# Designing a minibinder against a Succiniclasticum transposase/invertase

The target is a transposase/invertase of the TIGR01784 family from Succiniclasticum, or possibly one domain of it.

Target sequence: MTWEMDLKIIQEDAEKKGEKRGEKKGRLAGKKEKAIEIAKSLKEKGKLSDYEIAEVTALPLREVAAL

Starting binder sequence: SLPMEVLYDNAKDLDEAIDTFEHIADVHEDKMKDPDLRKLILKTYKAFRKYAKKVLKDKKLSKKQKRRIIKKAFVKAGNAILRLAKIDAALAAQ

All structures and outcomes here are computed predictions, not measurements, and real binding may differ.

## Round 1

Problem: The reference, meaning the best design so far, is initially the starting binder. Can it take D to E at position 26 without losing binding?

Solution: Yes, predicted binding holds steady, and the reference stays. Binder D26, on helix 2, rests against target K31, whereas the longer E26 finds no lasting partner. Elsewhere, binder T20 and I24 reach target I38 and binder D34 forms a salt bridge with target K17, which may offset the loss.

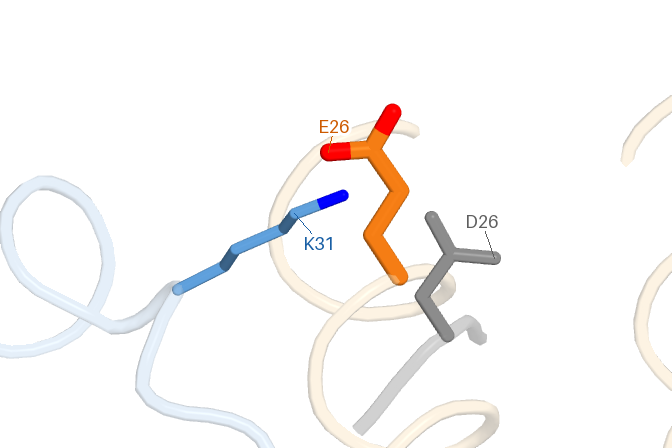
D to E at position 26 near target K31, with the old side chain gray, the new one orange and target residues blue. Each close-up shows one of several predicted models, with close polar atoms joined by dashes; a bond that most other predictions lack is treated as absent in the text.

## Round 2

Problem: How does binding shift, if at all, with L to A at position 82 and R to W at position 83?

Solution: It is predicted to shift downward, so both substitutions are dropped. On binder helix 4, L82 lies against target E55, while R83 has no stable contact. The variant cannot be placed reliably on the target, so neither the shortened side chain nor the added ring can be singled out.

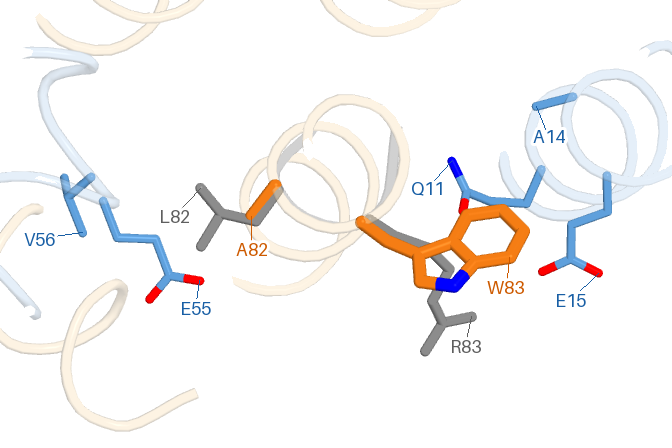
L to A at position 82 and R to W at position 83, overlaid on the earlier pose, with target Q11, A14, E15, E55 and V56.

## Round 3

Problem: How does a variant with D to E at position 30 and Y to F at position 51 compare with the reference?

Solution: It matches the reference closely in predicted affinity and is not kept. On binder helix 2, position 30 trades a salt bridge with target K31 for contact with target L28. On helix 3, F51 reaches target M1 and W3, where Y51 has no regular partner. These changes may cancel, or each may matter little.

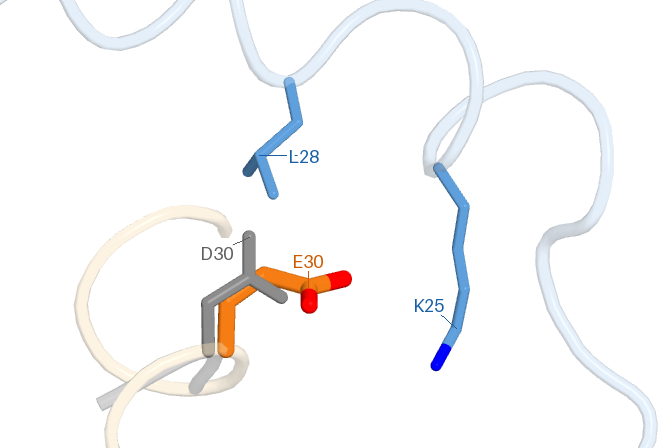
D to E at position 30, with target K25 and L28.

## Round 4

Problem: Is V to W at position 27 positive, negative or null for affinity?

Solution: Null, according to the prediction, so V27 stays. This helix 2 valine touches target K31 and A58. Tryptophan keeps both, adds target K32 and A35, and hydrogen bonds to the backbone of T57 and A58. Binder I24 gains target I38, while binder L82 loses target E55. A broader footprint evidently need not make a better design.

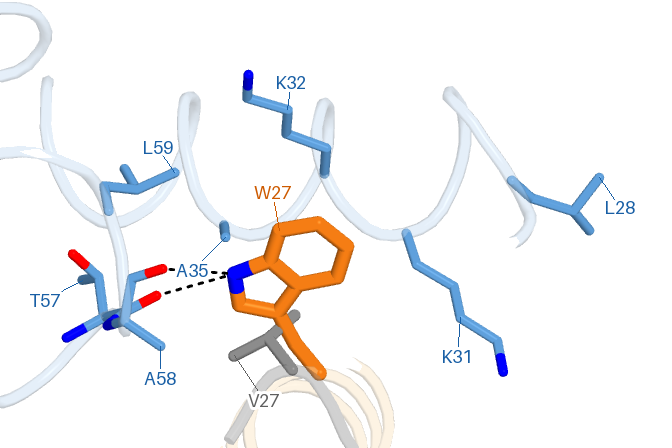
V to W at position 27, with target residues including K31, K32, A35, T57 and A58.

## Round 5

Problem: Does H to V at position 23 compromise binding?

Solution: It doesn't; it greatly strengthens predicted binding, and this variant becomes the reference. Binder H23, on helix 2, meets target K31 and K34. Valine retains both and adds A35 and I38, although binder D26 loses target K31. A compact nonpolar side chain probably fits this patch of alanine, isoleucine and lysine stems better than a polar ring does.

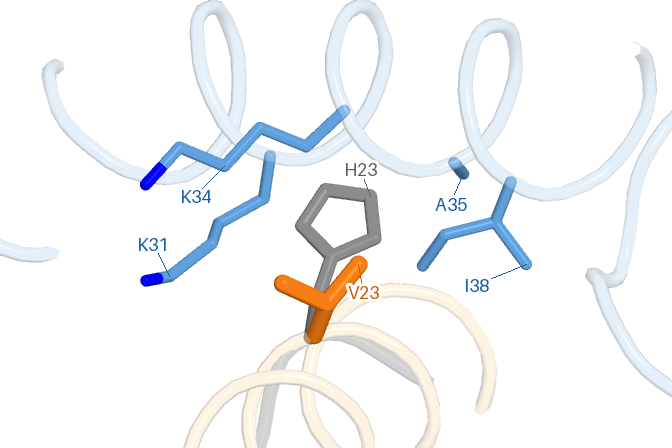
H to V at position 23, with target K31, K34, A35 and I38.

## Round 6

Problem: Can the binder take V to F at position 6 and E to W at position 29 without losing binding?

Solution: No, binding is expected to drop, and neither is kept. On binder helix 1, F6 touches the same target residues as valine, K47 and L48. On helix 2, W29 gives up the glutamate's salt bridge to target K24 and finds no replacement. The binder shifts, its K86 pairing with target E55 and its M4 leaving target V56. The lost bridge may contribute, but the substitutions are not tested separately.

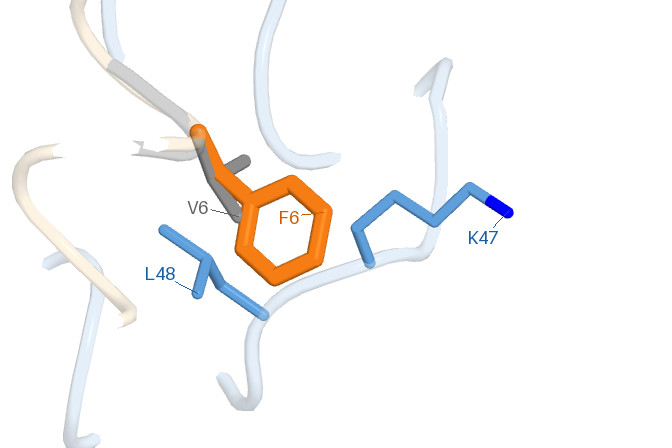
V to F at position 6, with target K47 and L48.

## Round 7

Problem: Which way, if any, does binding move with T to V at position 20?

Solution: Predicted binding hardly moves, so T20 stays. On binder helix 2, threonine only grazes target I38, and the similarly shaped but nonpolar valine settles against it. Binder L7 gains target L42, and a salt bridge to target K31 passes from binder E22 to D30, without apparent net benefit.

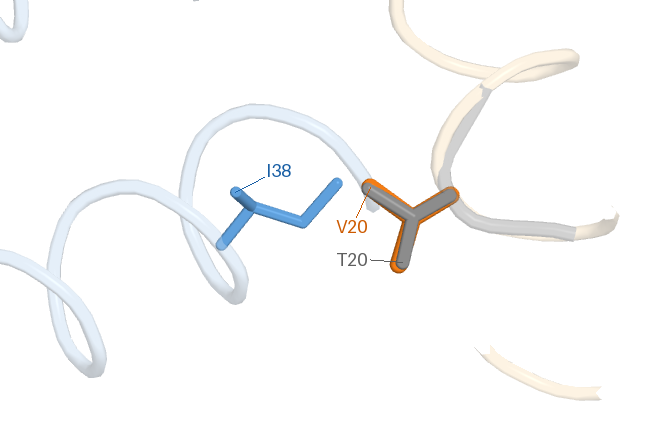
T to V at position 20, with target I38.

## Round 8

Problem: How does the variant with K to L at position 46 compare with the reference in affinity?

Solution: It is predicted to outperform the reference and takes its place. Neither lysine nor leucine at this site on binder helix 3 holds a lasting contact with the target, so the contacts do not explain the gain.

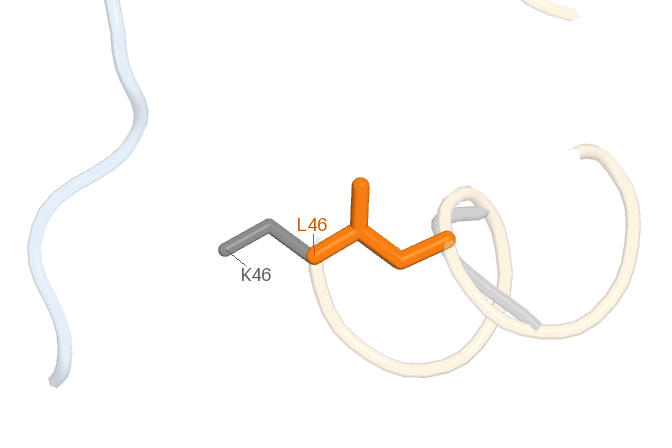
K to L at position 46, with no target residue near enough to draw.

## Round 9

Problem: Would you rate V to E at position 23 as positive, negative or null for affinity?

Solution: Strongly negative in the prediction, so V23 stays. In the reference, binder V23 nestles against target K34, A35 and I38, but glutamate keeps only K34. The pose changes: binder D26 loses its bridge to target K24, binder V27 leaves target K31, and binder A77 meets target W3. A charge seems poorly suited to the nonpolar patch, despite the lysines nearby.

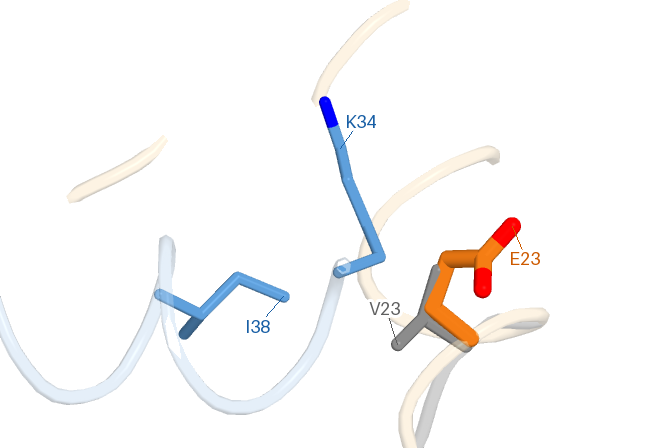
V to E at position 23, with target K34 and I38.

## Round 10

Problem: Do L to F at position 7 and V to A at position 27 together compromise binding?

Solution: They don't; modelled binding strengthens, and both enter the reference. On binder helix 1, L7 touches only target V56, whereas F7 lies among I38, L42, L48, I53, V56 and T57. Binder A27 gives up valine's contact with target K31 and only skims T57 and A58. As the pose adjusts, binder I24 leaves target T57 and binder D26 loses its bridge to target K24. Filling a hydrophobic pocket with the ring plausibly helps, but this round cannot divide the credit.

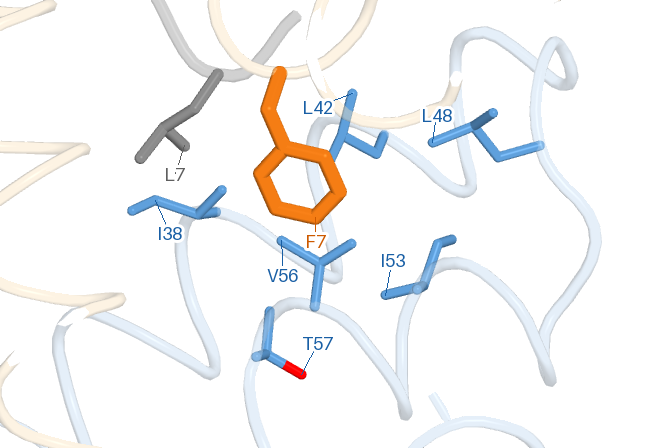
L to F at position 7, with target I38, L42, L48, I53, V56 and T57.

## Round 11

Problem: Can you make V to D at position 23 without worrying about losing binding?

Solution: No, predicted binding falls sharply, and the reference stands. Binder V23 covers target K34, A35 and I38, while the aspartate variant yields no trustworthy arrangement on the target. As with glutamate, the likely cost is pulling a carboxylate out of water onto a nonpolar surface.

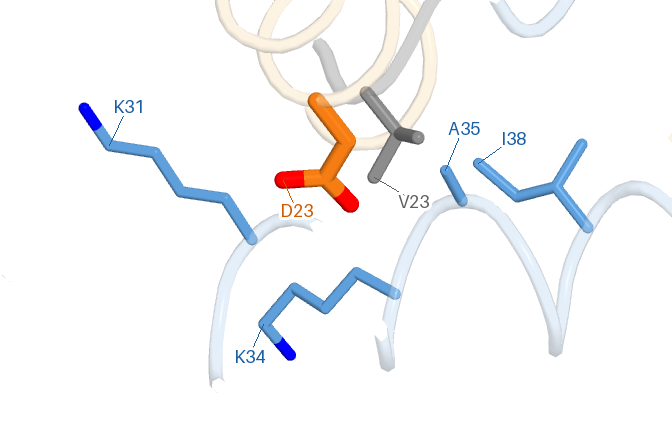
V to D at position 23, with target K31, K34, A35 and I38.

## Round 12

Problem: How does binding shift, if at all, with F to M at position 7?

Solution: It shifts far downward in the prediction, so F7 stays. Of the target pocket around the ring, methionine touches only V56. The binder moves, its N10 losing a hydrogen bond to target K45 and its I24 sliding from target V56 to T57. Hydrophobicity alone seems insufficient: like leucine, methionine lacks the broad, flat shape that spans this pocket.

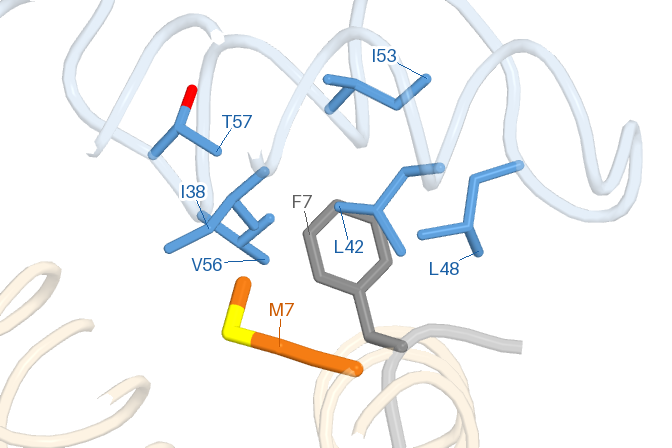
F to M at position 7, with target I38, L42, L48, I53, V56 and T57.

## Round 13

Problem: How does the variant with F to H at position 7 measure up to the reference?

Solution: Its predicted affinity falls far short, and it is discarded. Binder F7 fills the hydrophobic pocket, but the histidine variant's placement is too uncertain to read contacts from. A smaller, polar ring is presumably a poor partner for the target's leucines, isoleucines and valine.

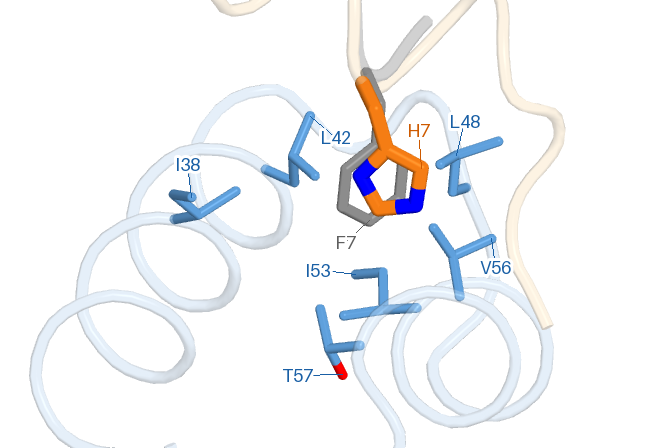
F to H at position 7, overlaid on the earlier pose, with target I38, L42, L48, I53, V56 and T57.

## Round 14

Problem: Is Y to I at position 51 positive, negative or null for affinity?

Solution: Positive, as computed, and I51 joins the reference. Neither residue at this site on binder helix 3 consistently touches the target. The pose shifts and binder K50 gains a salt bridge with target D13, so the benefit may be indirect, perhaps through how the helix sits.

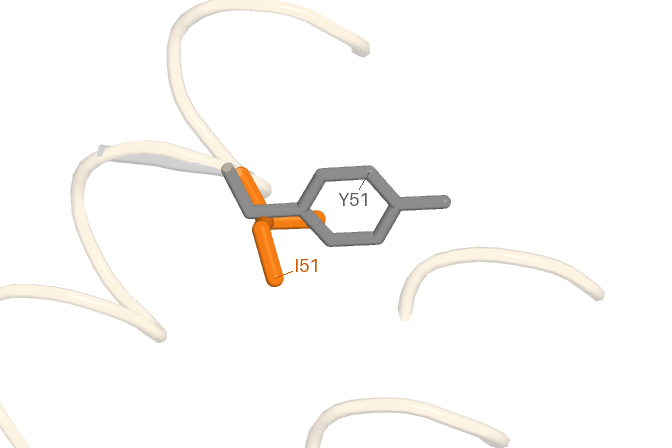
Y to I at position 51, with no target residue near enough to draw.

## Round 15

Problem: Does E to W at position 22 compromise binding?

Solution: No, predicted binding is intact but no better, so E22 stays. Both side chains on binder helix 2 lean on target R27, while binder L42 loses target R21 in the variant. The large ring finds no additional partner.

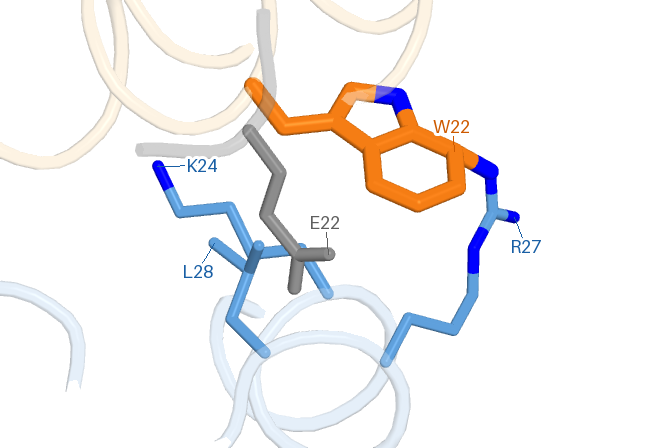
E to W at position 22, with target K24, R27 and L28.

## Round 16

Problem: Can the binder take L to I at position 40 without losing binding?

Solution: Yes, binding is expected to hold steady, and the reference is unchanged. Binder L40, on helix 3, rests on target Q11, which its isomer isoleucine only brushes. A close fit here appears to matter little.

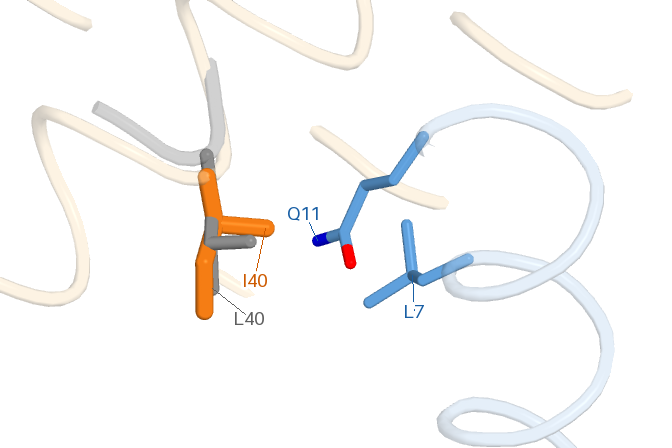
L to I at position 40, with target L7 and Q11.

## Round 17

Problem: Which way, if any, does binding move with F to S at position 7 and I to V at position 24?

Solution: Modelled binding moves steeply downward, and neither is kept. Small, polar S7 makes only glancing contact with target L42, L48 and V56, while V24 on binder helix 2 preserves isoleucine's contact with V56. Binder N10 gains contact with target S41 but loses its hydrogen bond to K45, and binder L82 leaves target V56. Given rounds 12 and 13, the vacated pocket is the likelier cause, though V24 is not tested alone.

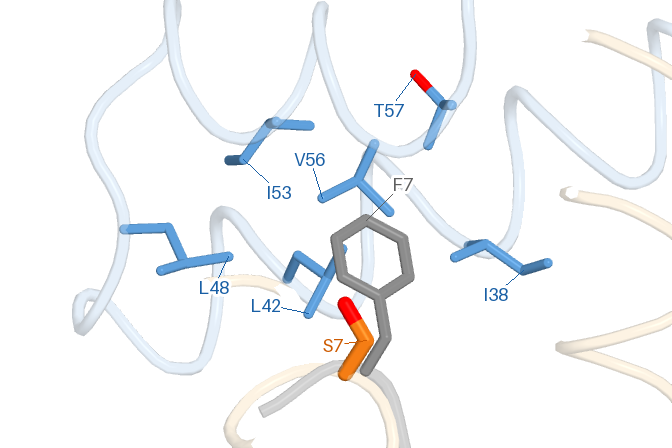
F to S at position 7, with target I38, L42, L48, I53, V56 and T57.

## Round 18

Problem: How does the variant with A to M at position 27 compare with the reference?

Solution: The two match closely in predicted affinity, so A27 stays. Alanine skims target T57 and A58, whereas methionine extends to K31, K32, A35 and L59. Binder K50 loses its bridge to target D13. As with tryptophan, extra bulk here adds contact without evident advantage.

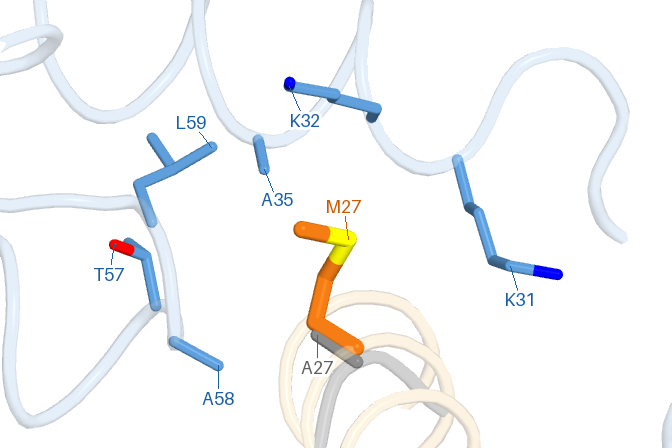
A to M at position 27, with target K31, K32, A35, T57, A58 and L59.

## Round 19

Problem: Would you rate L to E at position 46 as positive, negative or null for affinity?

Solution: Null, by prediction, and L46 stays. Leucine lightly brushes target E19, K20 and E23, while glutamate, in a shifted pose, just reaches target I10. Binder L42 loses target R21, and binder K50 loses its bridge to target D13. Since glutamate does about as well as leucine, the gain in round 8 may come from removing lysine more than from adding hydrophobicity.

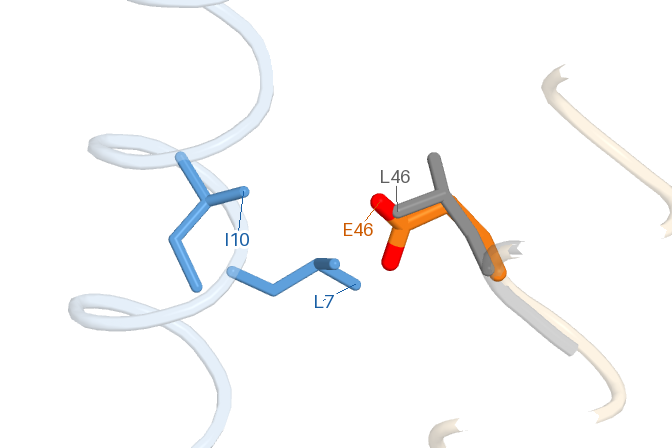
L to E at position 46, with target L7 and I10.

## The resulting design

The best design is the reference from round 14, predicted to bind far better than the starting binder, with a confidently modelled interface. It carries L to F at position 7, H to V at position 23, V to A at position 27, K to L at position 46 and Y to I at position 51.

Final sequence: SLPMEVFYDNAKDLDEAIDTFEVIADAHEDKMKDPDLRKLILKTYLAFRKIAKKVLKDKKLSKKQKRRIIKKAFVKAGNAILRLAKIDAALAAQ

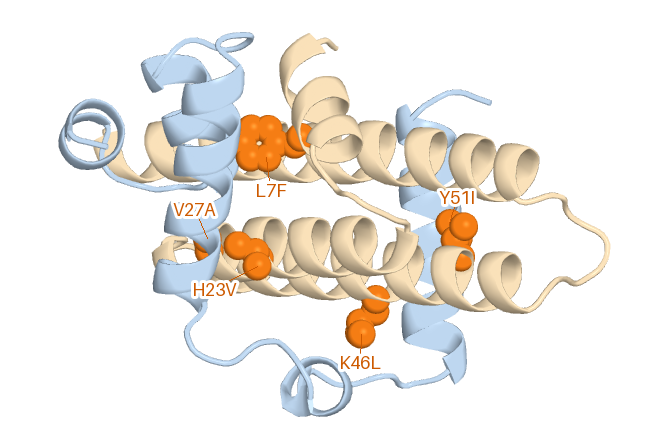
The whole final complex, with the target pale blue, the binder pale orange and side chains that differ from the start as orange spheres.

## What this target wants from a binder

The predictions favor two nonpolar anchors. At binder position 7, they favor phenylalanine, spanning the pocket of target I38, L42, L48, I53, V56 and T57. At position 23, they favor a compact hydrophobic residue, valine, against target K34, A35 and I38.

Polar contacts surround these anchors in the model. Binder N10 hydrogen bonds to target S41 and K45, and binder H28 to the backbone of target E55 and V56, though neither position is varied. Binder D26, E29 and D30 offer acidic groups to the basic stretch of target R21, K24, R27 and K31. Away from the closest contacts, isoleucine is favored over tyrosine at binder position 51, and leucine or glutamate appears preferable to lysine at 46.

Extra bulk at binder positions 22 and 27 brings no predicted gain. The choices the predictions most strongly disfavor are an acidic residue at position 23 and a flexible or polar replacement for the phenylalanine at position 7.